# Changing a minibinder against a PqiC family protein

The target is a PqiC family protein from an unclassified Salinisphaera.

Target sequence: MNRCQMLMLALPLIAGCATSVPATHHYLLTGPEADSGVSEGAASLTLAGVSTAAYLQTQGIVIRTTETEVETARHHRWAEPLPEQLRRRIPAHLGRALPRIQIFTQHAPSAGPRLFVHFDRFNGHFDGAAIVGGTWHLESERGELLVRRHFTVRQPLTDDGYPALISALSAATADVVDDIAGSLAPVLADGT

Starting binder sequence: MSPEEEIRERIEALREILEQLGFPFSELRLERIEARAAQPGVDHEAILELLDELEAVIARSANN

This is the structural model for those sequences.
């Protein structure tokens, strides 16, 4: 078989639509969406903010294509804006990671220390990885800085395509939240 | 046809297939092969081998 026959064996999966507009695909992060139950009387934590860098606020999935360039996919989009998905998934994951801590996501008064998470990277990377990076900090009830950390999680991709990238970004996000929870556990145990 | 024309035609065919598959990392790999193929004094057999390797990877990924 020649090289053209190898390529033609791949074609039946894609056949025949040279004149049509490519379909647009919409993606959600995966992971927990509902909190587990927590007994009353536990320490509390307020997730007071989740934000992203401006370039991540577009609907297209972002890939860093060179050291200095990013591209935003035209036909592969977030089904819901990335910051909104993170605001829903992070508190659900924190509740599972910190089962004795009551997690608040509203501006409820005096719910303990306040957690802020900022993502400045949330992208595929030309080296074949998903990258999730940013900073988080914790403030006391009185607004005093208690701890600040930077994070970067790299998840190598074992497959090509946007579904694999979304899965890797979801896994990287889970790792970030586990790391935050691990850092918070001793601080919250000391009574904030 | 010349080796340069063969390489160009294979690159264009692969680009179209990869866009339809939605394989962005294979697209980036193809772009690097294209950039290398455009350099003076390039070894055309080396480029053809890189294209063969990429096609094999695409075929495995498309079958998953």
């Amino acid at each position: 078989m020649n090289r053209c026959q190898m390529l033609m064996l791949a074609l039946p999966l894609i056949a025949g639509c040279a004149t049509s507009v490519p379909a647009t695909h919409h993606y959600l992060l995966t992971g927990p969406e509902a909190d587990s139950g927590v007994s009353e009387g536990a320490a509390s934590l307020t997730l007071a903010g989740v934000s992203t860098a401006a370039y991540l606020q577009t609907q297209g999935i972002v890939i860093r294509t060179t050291e200095t360039e990013v591209e935003t996919a035209r036909h592969h989009r977030w089904a819901e804006p990335l910051p909104e998905q993170l605001r829903r998934r992070i508190p659900a994951h924190l509740g599972r990671a910190l089962p004795r801590i009551q997690i608040f996501t509203q501006h409820a008064p005096s719910a303990g220390p306040r957690l802020f998470v900022h993502f400045d990277r949330f992208n595929g990377h030309f080296d074949g990885a998903a990258i999730v990076g940013g900073t988080w900090h914790l403030e006391s009830e009185r607004g005093e800085l208690l701890v600040r950390r930077h994070f970067t999680v790299r998840q190598p991709l074992t497959d090509d395509g946007y579904p694999a990238l979304i899965s890797a970004l979801s896994a990287a996000t889970a790792d970030v939240v586990d790391d935050i929870a691990g850092s918070l556990a001793p601080v919250l145990a000391d009574g904030t | 046809m010349s080796p340069e024309e063969e390489i160009r035609e294979r690159i264009e065919a692969l680009r179209e297939i990869l866009e339809q598959l939605g394989f962005p990392f294979s697209e980036l790999r193809l772009e690097r092969i294209e950039a290398r193929a455009a350099q003076p004094g390039v070894d055309h057999e080396a480029i053809l081998e890189l294209l063969d390797e990429l096609e094999a990877v695409i075929a495995r990924s498309a079958n998953n």

All structures here are predicted, and every binding outcome is computed from their interfaces rather than measured.

## Mutant 1

In the binder's first helix, glutamine 20, which has no stable contact with the target, changes to glutamate. The predicted effect is neutral, and the starting sequence remains the working design. The binder shifts, and Glu20 only grazes the target's Ala18, probably too lightly to matter.

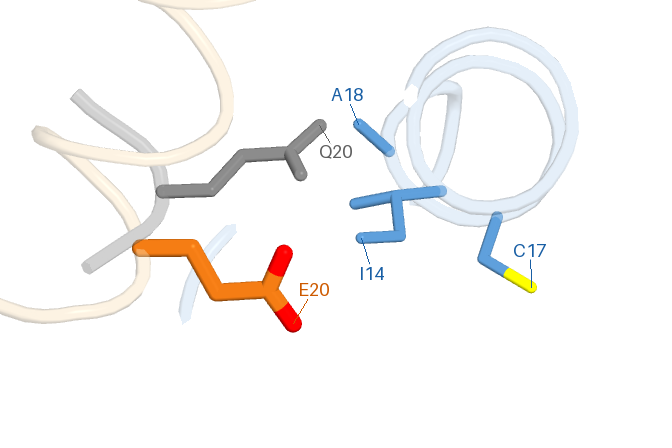
Glutamine 20 to glutamate, with the old side chain in gray, the new one in orange, and target residues Ile14, Cys17 and Ala18 in blue. Dashes in these pictures mark polar contacts in a single prediction; the text goes by what most predictions agree on, which may be fewer bonds.

## Mutant 2

Leucine 14, another first-helix residue without a lasting target contact, changes to isoleucine. The mutant comes out about level in the prediction and is not kept. Although the binder moves, its Ile14 finds no steady partner either.

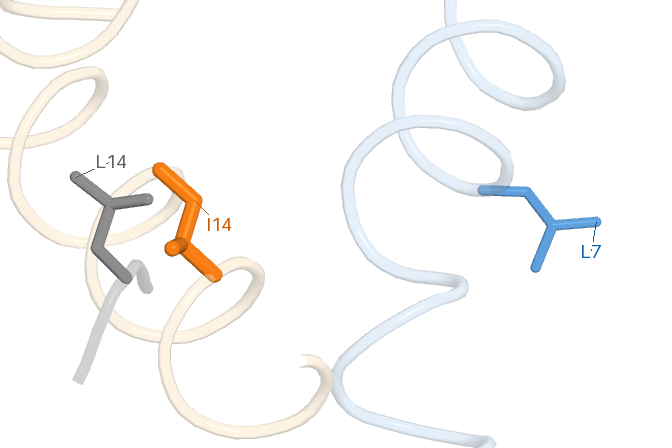
Leucine 14 to isoleucine, shown with the target's Leu7.

## Mutant 3

Glutamate 16 changes to serine and phenylalanine 23 to histidine. The binder's Glu16, in the first helix, brushes target Ala18, while its Phe23, in the following loop, rests against target Asp160.

The pair is computed to be unfavorable and is dropped. The mutant cannot be placed reliably on the target. Losing the phenyl ring's packing may be responsible, but the two changes cannot be separated.

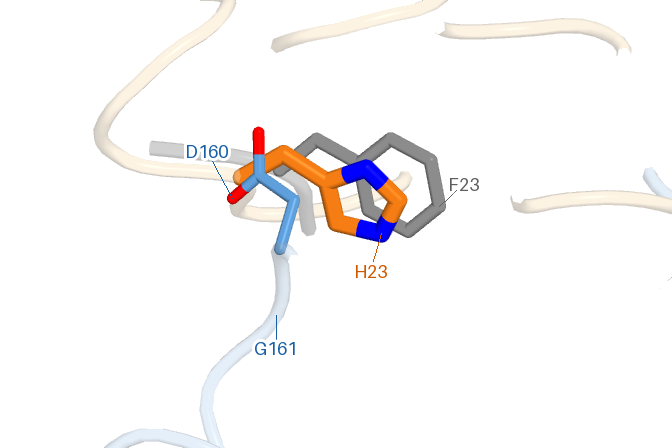
Phenylalanine 23 to histidine, overlaid on the working design's pose beside target Asp160 and Gly161.

## Mutant 4

Glutamate 31, a second-helix residue with no regular partner on the target, changes to arginine. This is predicted to boost binding, and the mutant becomes the working design.

Arg31 forms a salt bridge with the target's Glu71, and the binder's Phe25 gains packing against target Leu165. The likely benefit comes from replacing a negative charge with a positive one within reach of a target carboxylate.

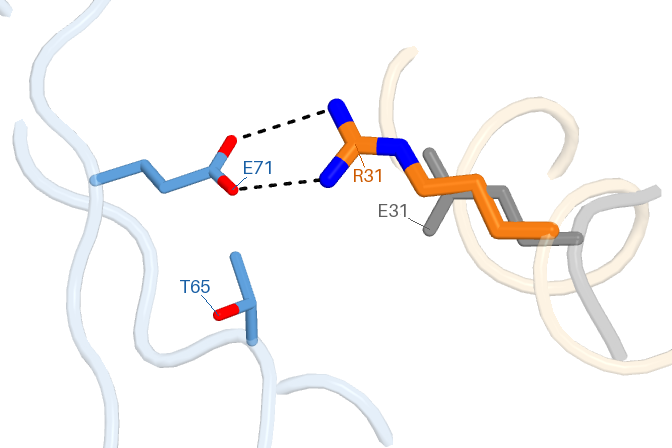
Glutamate 31 to arginine, with target Thr65 and Glu71.

## Mutant 5

Leucine 28, which lies in the second helix against the target's Thr65 and Phe126, changes to isoleucine. Predicted binding is essentially unchanged, so leucine stays. Ile28 touches the same residues, suggesting that this patch accepts either branching pattern in a nonpolar side chain of this size.

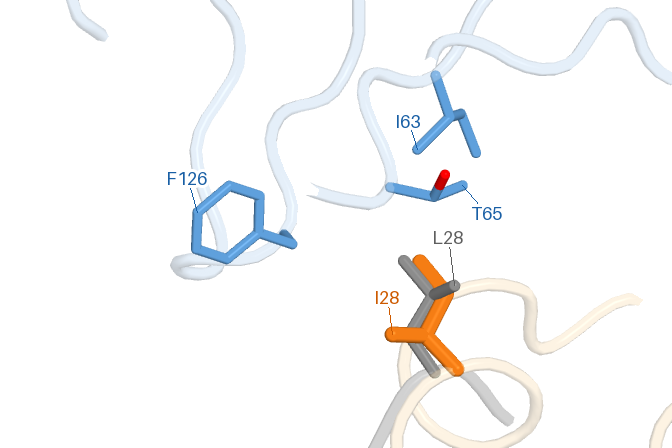
Leucine 28 to isoleucine, with target Ile63, Thr65 and Phe126.

## Mutant 6

Arginine 15 changes to lysine and arginine 32 to tyrosine. In the binder's first helix Arg15 has no stable target contact, and in its second Arg32 only skims target Phe126.

The mutant comes out ahead in the prediction, and both changes are carried forward. Lys15 remains unengaged, whereas Tyr32 lies against target Phe126 and Asp127. The binder also resettles: its Pro24 gives up packing with target Ile63, Gly161 and Tyr162, its Phe25 picks up Gly161 and Tyr162, and its Arg29 hydrogen-bonds to the backbone of target Asp127. The broad tyrosine ring is the likelier contributor, although neither change is tested alone.

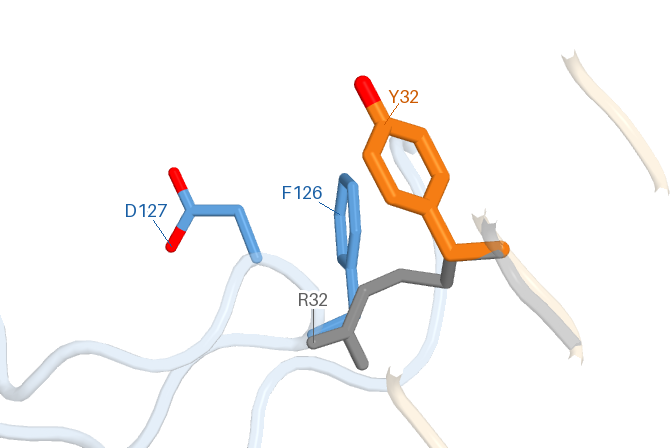
Arginine 32 to tyrosine beside target Phe126 and Asp127, with the earlier binder superimposed on the new pose.

## Mutant 7

In the second helix, leucine 28 changes to glutamate and arginine 29 to methionine. Leu28 contacts target Thr65 and Phe126. Arg29 lies along target Asp127 and Gly128, hydrogen-bonding to the aspartate's backbone.

The predicted effect is strongly negative, and the pair is discarded. No dependable bound arrangement emerges. A plausible cause is the cost of pressing a charged carboxylate against the largely nonpolar patch that leucine covers, though this mutant alone cannot assign the blame.

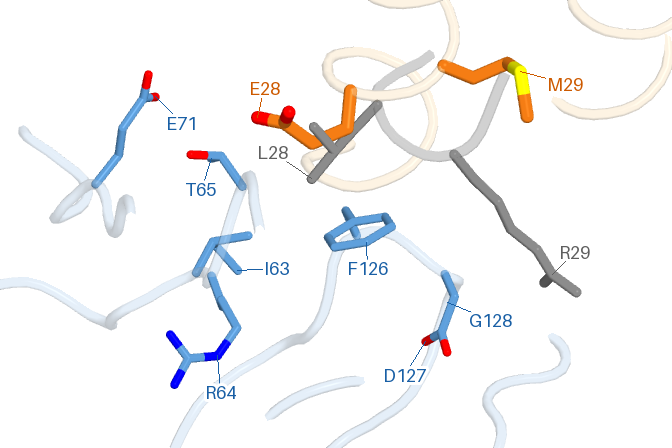
Leucine 28 to glutamate and arginine 29 to methionine, with target residues including Thr65, Phe126, Asp127 and Gly128.

## Mutant 8

Arginine 60 changes to leucine and asparagine 64 to serine. From the binder's third helix, Arg60 hydrogen-bonds to the backbone of target Thr158, while its terminal Asn64 hydrogen-bonds to target Asp159.

This mutant comes out behind in the prediction and is set aside. Ser64 preserves the bond to Asp159, but Leu60 has no lasting contact. The binder shifts, so that its Pro24 takes target Gly161 and Tyr162 back from Phe25 and its Arg29 loses the backbone bond. Position 60 is the more likely cause, since a leucine side chain cannot donate a hydrogen bond.

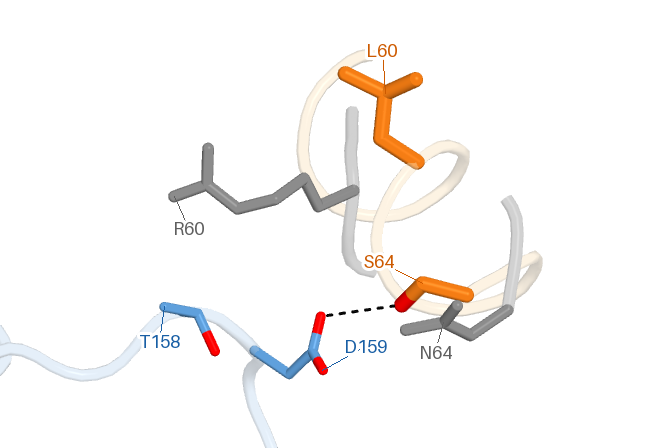
Arginine 60 to leucine and asparagine 64 to serine, with target Thr158 and Asp159.

## Mutant 9

Phenylalanine 25 changes to glutamine and arginine 60 to histidine. Early in the second helix, Phe25 nestles among target Ile63, Leu157, Gly161, Tyr162 and Leu165, and its backbone hydrogen-bonds to target Asp160. Arg60 bonds to the backbone of target Thr158.

Together the changes are predicted to diminish binding greatly, and neither is kept. The binder docks differently, with His60 disengaged. Gln25 touches target Leu157 and Asp160, retains its backbone bond and adds a hydrogen bond to the backbone of target Phe126, but loses the ring's other contacts. A polar amide seems a poor match for this hydrophobic cluster, and losing the arginine may add to the cost.

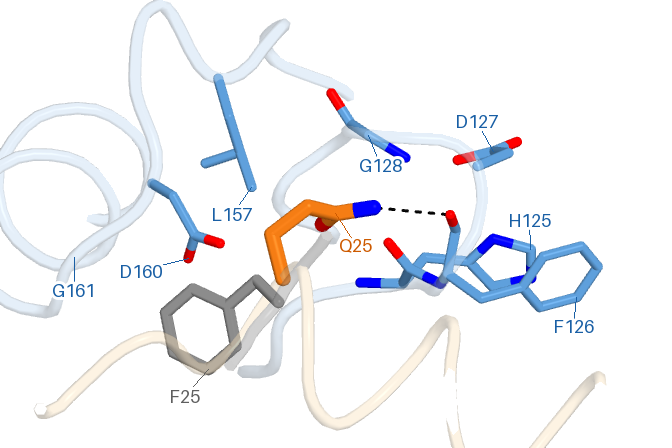
Phenylalanine 25 to glutamine, with target residues including Phe126, Leu157, Asp160 and Gly161.

## Mutant 10

Phenylalanine 25 changes to methionine and arginine 29 to glycine. The binder's Phe25 occupies the hydrophobic cluster, and its Arg29 holds the target's Asp127 and Gly128.

The combination is computed to be highly unfavorable, leaving the working design as it is. Met25 keeps the backbone bond but packs only against target Leu157 and Asp160, and Gly29 has no steady partner. As the binder slides, its Tyr32 leaves target Phe126 and its Arg60 releases target Thr158. Both changes probably remove useful packing, which new contacts from binder Phe23 and Pro24 do not appear to replace.

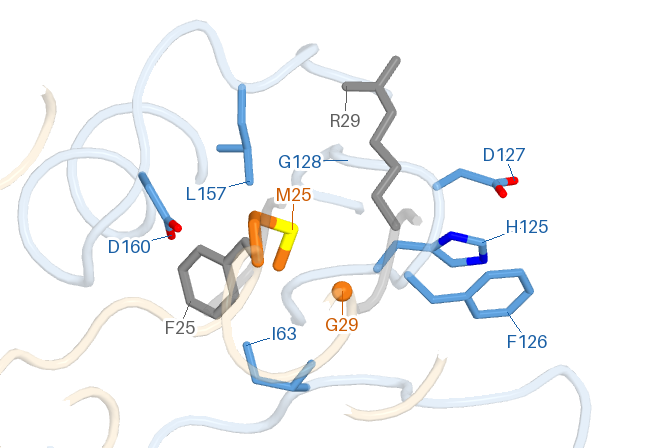
Phenylalanine 25 to methionine and arginine 29 to glycine, with target residues including Ile63, Asp127, Gly128 and Leu157.

## Mutant 11

Arginine 29 changes to glycine and tyrosine 32 to histidine. These binder residues sit a helical turn apart, Arg29 against target Asp127 and Gly128, and Tyr32 against target Phe126 and Asp127.

In the prediction the mutant falls far behind, and it is dropped. Neither new residue holds a contact, and the repositioned binder's Phe25 loses target Gly161, Tyr162 and Leu165. The larger side chains may brace the second helix against the target, and glycine may also weaken the helix itself.

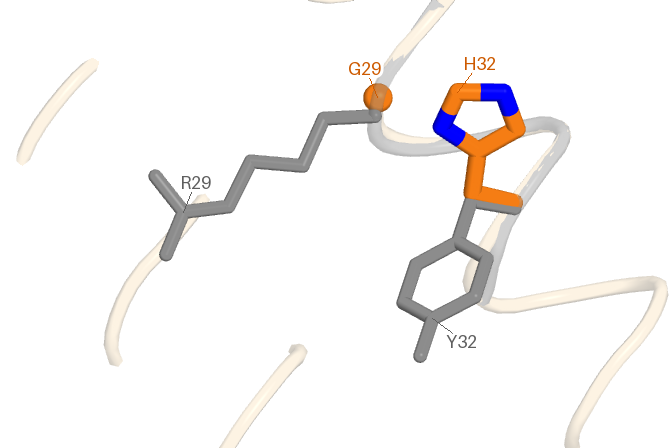
Arginine 29 to glycine and tyrosine 32 to histidine, with the earlier binder overlaid on the new pose and no target residue near enough to draw.

## Mutant 12

Arginine 29 changes to methionine and valine 57 to leucine. Arg29 has its packing with target Asp127 and Gly128 and its backbone bond to the former. Val57, in the binder's third helix, touches target Asp159.

The predicted effect is strongly positive, and both changes enter the working design. Met29 retains the packing without the hydrogen bond, and Leu57 reaches target Leu157 as well as Asp159. The binder's Tyr32 adds packing and a hydrogen bond with target Glu67, while its Arg60 now bonds to the backbone of target Leu157.

Better nonpolar fit is a reasonable explanation, though neither change can take the credit alone. Methionine's presence here also points to glutamate 28 as the main problem in mutant 7.

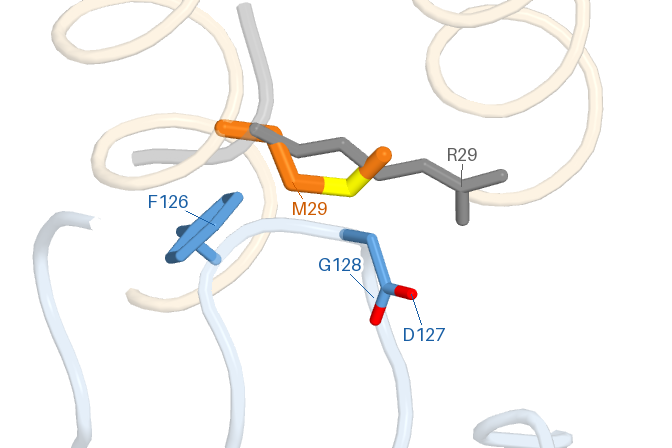
Arginine 29 to methionine, with target Phe126, Asp127 and Gly128.

## Mutant 13

Glutamate 16 changes to alanine in the first helix, and glutamate 27 to lysine in the second. Neither glutamate has a persistent target contact in the working design.

The pair is predicted to diminish binding sharply and is not adopted. The binder's placement becomes uncertain, and the contacts do not explain why.

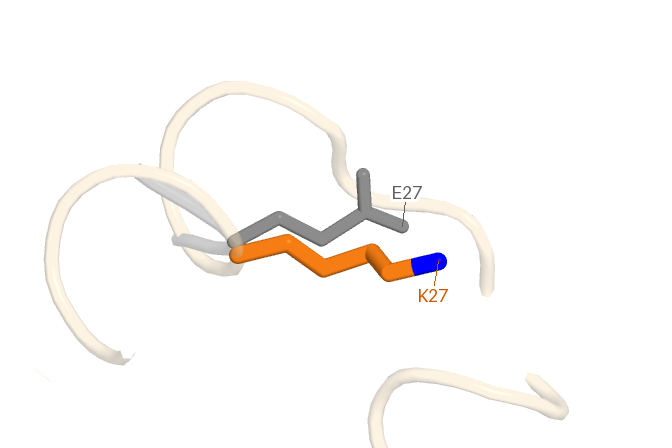
Glutamate 27 to lysine, superimposed on the working design's pose, with no target residue close enough to show.

## Mutant 14

Leucine 28 changes to tyrosine and methionine 29 to asparagine. The binder's Leu28 covers target Thr65 and Phe126, and its Met29 covers target Asp127 and Gly128.

This mutant is computed to be very unfavorable and is discarded. Tyr28 keeps leucine's partners, adds target Ile63 and hydrogen-bonds to target Glu71. Asn29 bonds to the backbone of target Phe126 but loses Gly128, and the binder's Tyr32 parts from target Glu67. The new hydrogen bonds may fail to repay the lost contacts and the cost of stripping water from polar groups.

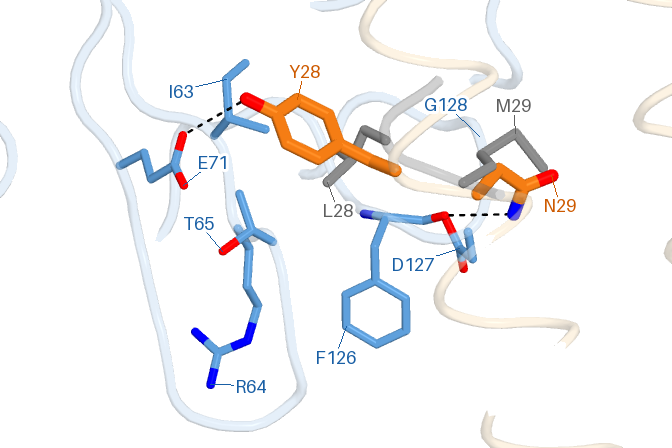
Leucine 28 to tyrosine and methionine 29 to asparagine, with target residues including Ile63, Glu71, Phe126 and Asp127.

## Mutant 15

Proline 24, which begins the second helix and only lightly touches target Asp160 and Gly161, changes to serine. The mutant comes out far behind in the prediction, so proline stays. No reliable complex is obtained. With so little direct contact at stake, proline's role is probably structural: its rigid ring may set the start of the helix and position the binder's Phe25.

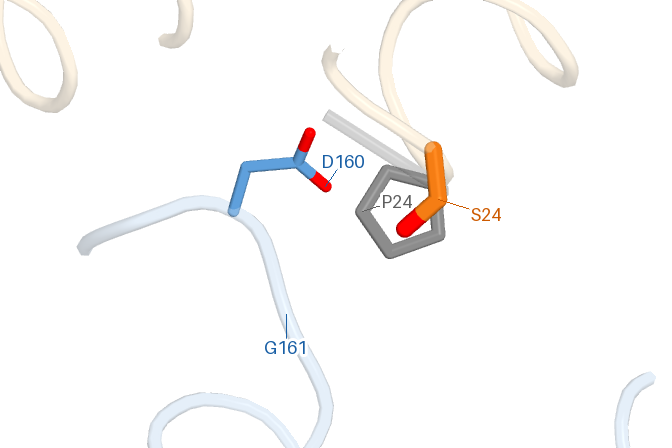
Proline 24 to serine, with target Asp160 and Gly161.

## What the target wants from a binder

The best design is mutant 12, which comes out far ahead of the start in the prediction and has a confidently modelled interface. It carries arginine 15 to lysine, arginine 29 to methionine, glutamate 31 to arginine, arginine 32 to tyrosine and valine 57 to leucine.

Final binder sequence: MSPEEEIRERIEALKEILEQLGFPFSELMLRYIEARAAQPGVDHEAILELLDELEALIARSANN

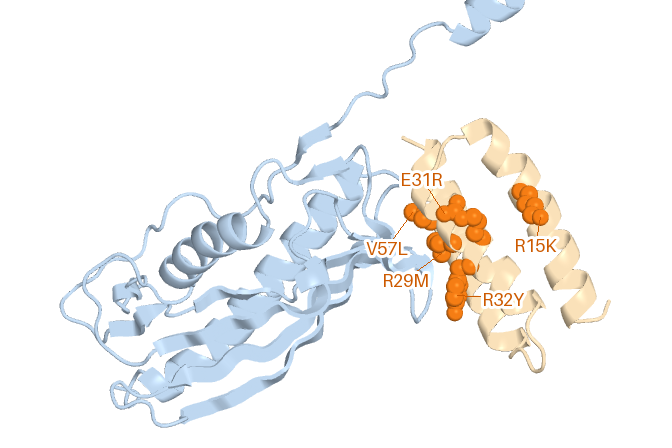
The final complex, with the target in pale blue, the binder in pale orange and side chains that differ from the start as orange spheres.

The predictions favor a largely hydrophobic face on the binder's second helix. Phenylalanine at 25 fits the target's cluster of Ile63, Leu157, Tyr162 and Leu165, and leucine or isoleucine at 28 covers target Thr65 and Phe126. A long side chain such as methionine suits 29, while tyrosine at 32 spans target Phe126 and Glu67. Arginine is favored over glutamate at 31, although its salt bridge is not a steady feature of the final model.

Along the target's loop from Leu157 to Asp160, the favored binder offers packing from Phe23 and Leu57 and hydrogen bonds from Ser26, Arg60, Ser61, Asn64 and the Phe25 backbone.

Mostly on the evidence of paired changes, the predictions disfavor polar replacements at binder positions 23, 25 and 28, short side chains at 29, and loss of the binder's Phe25, Tyr32 or Arg60. They also favor keeping its Pro24 and the pair Glu16 and Glu27, even though these residues have little direct contact with the target.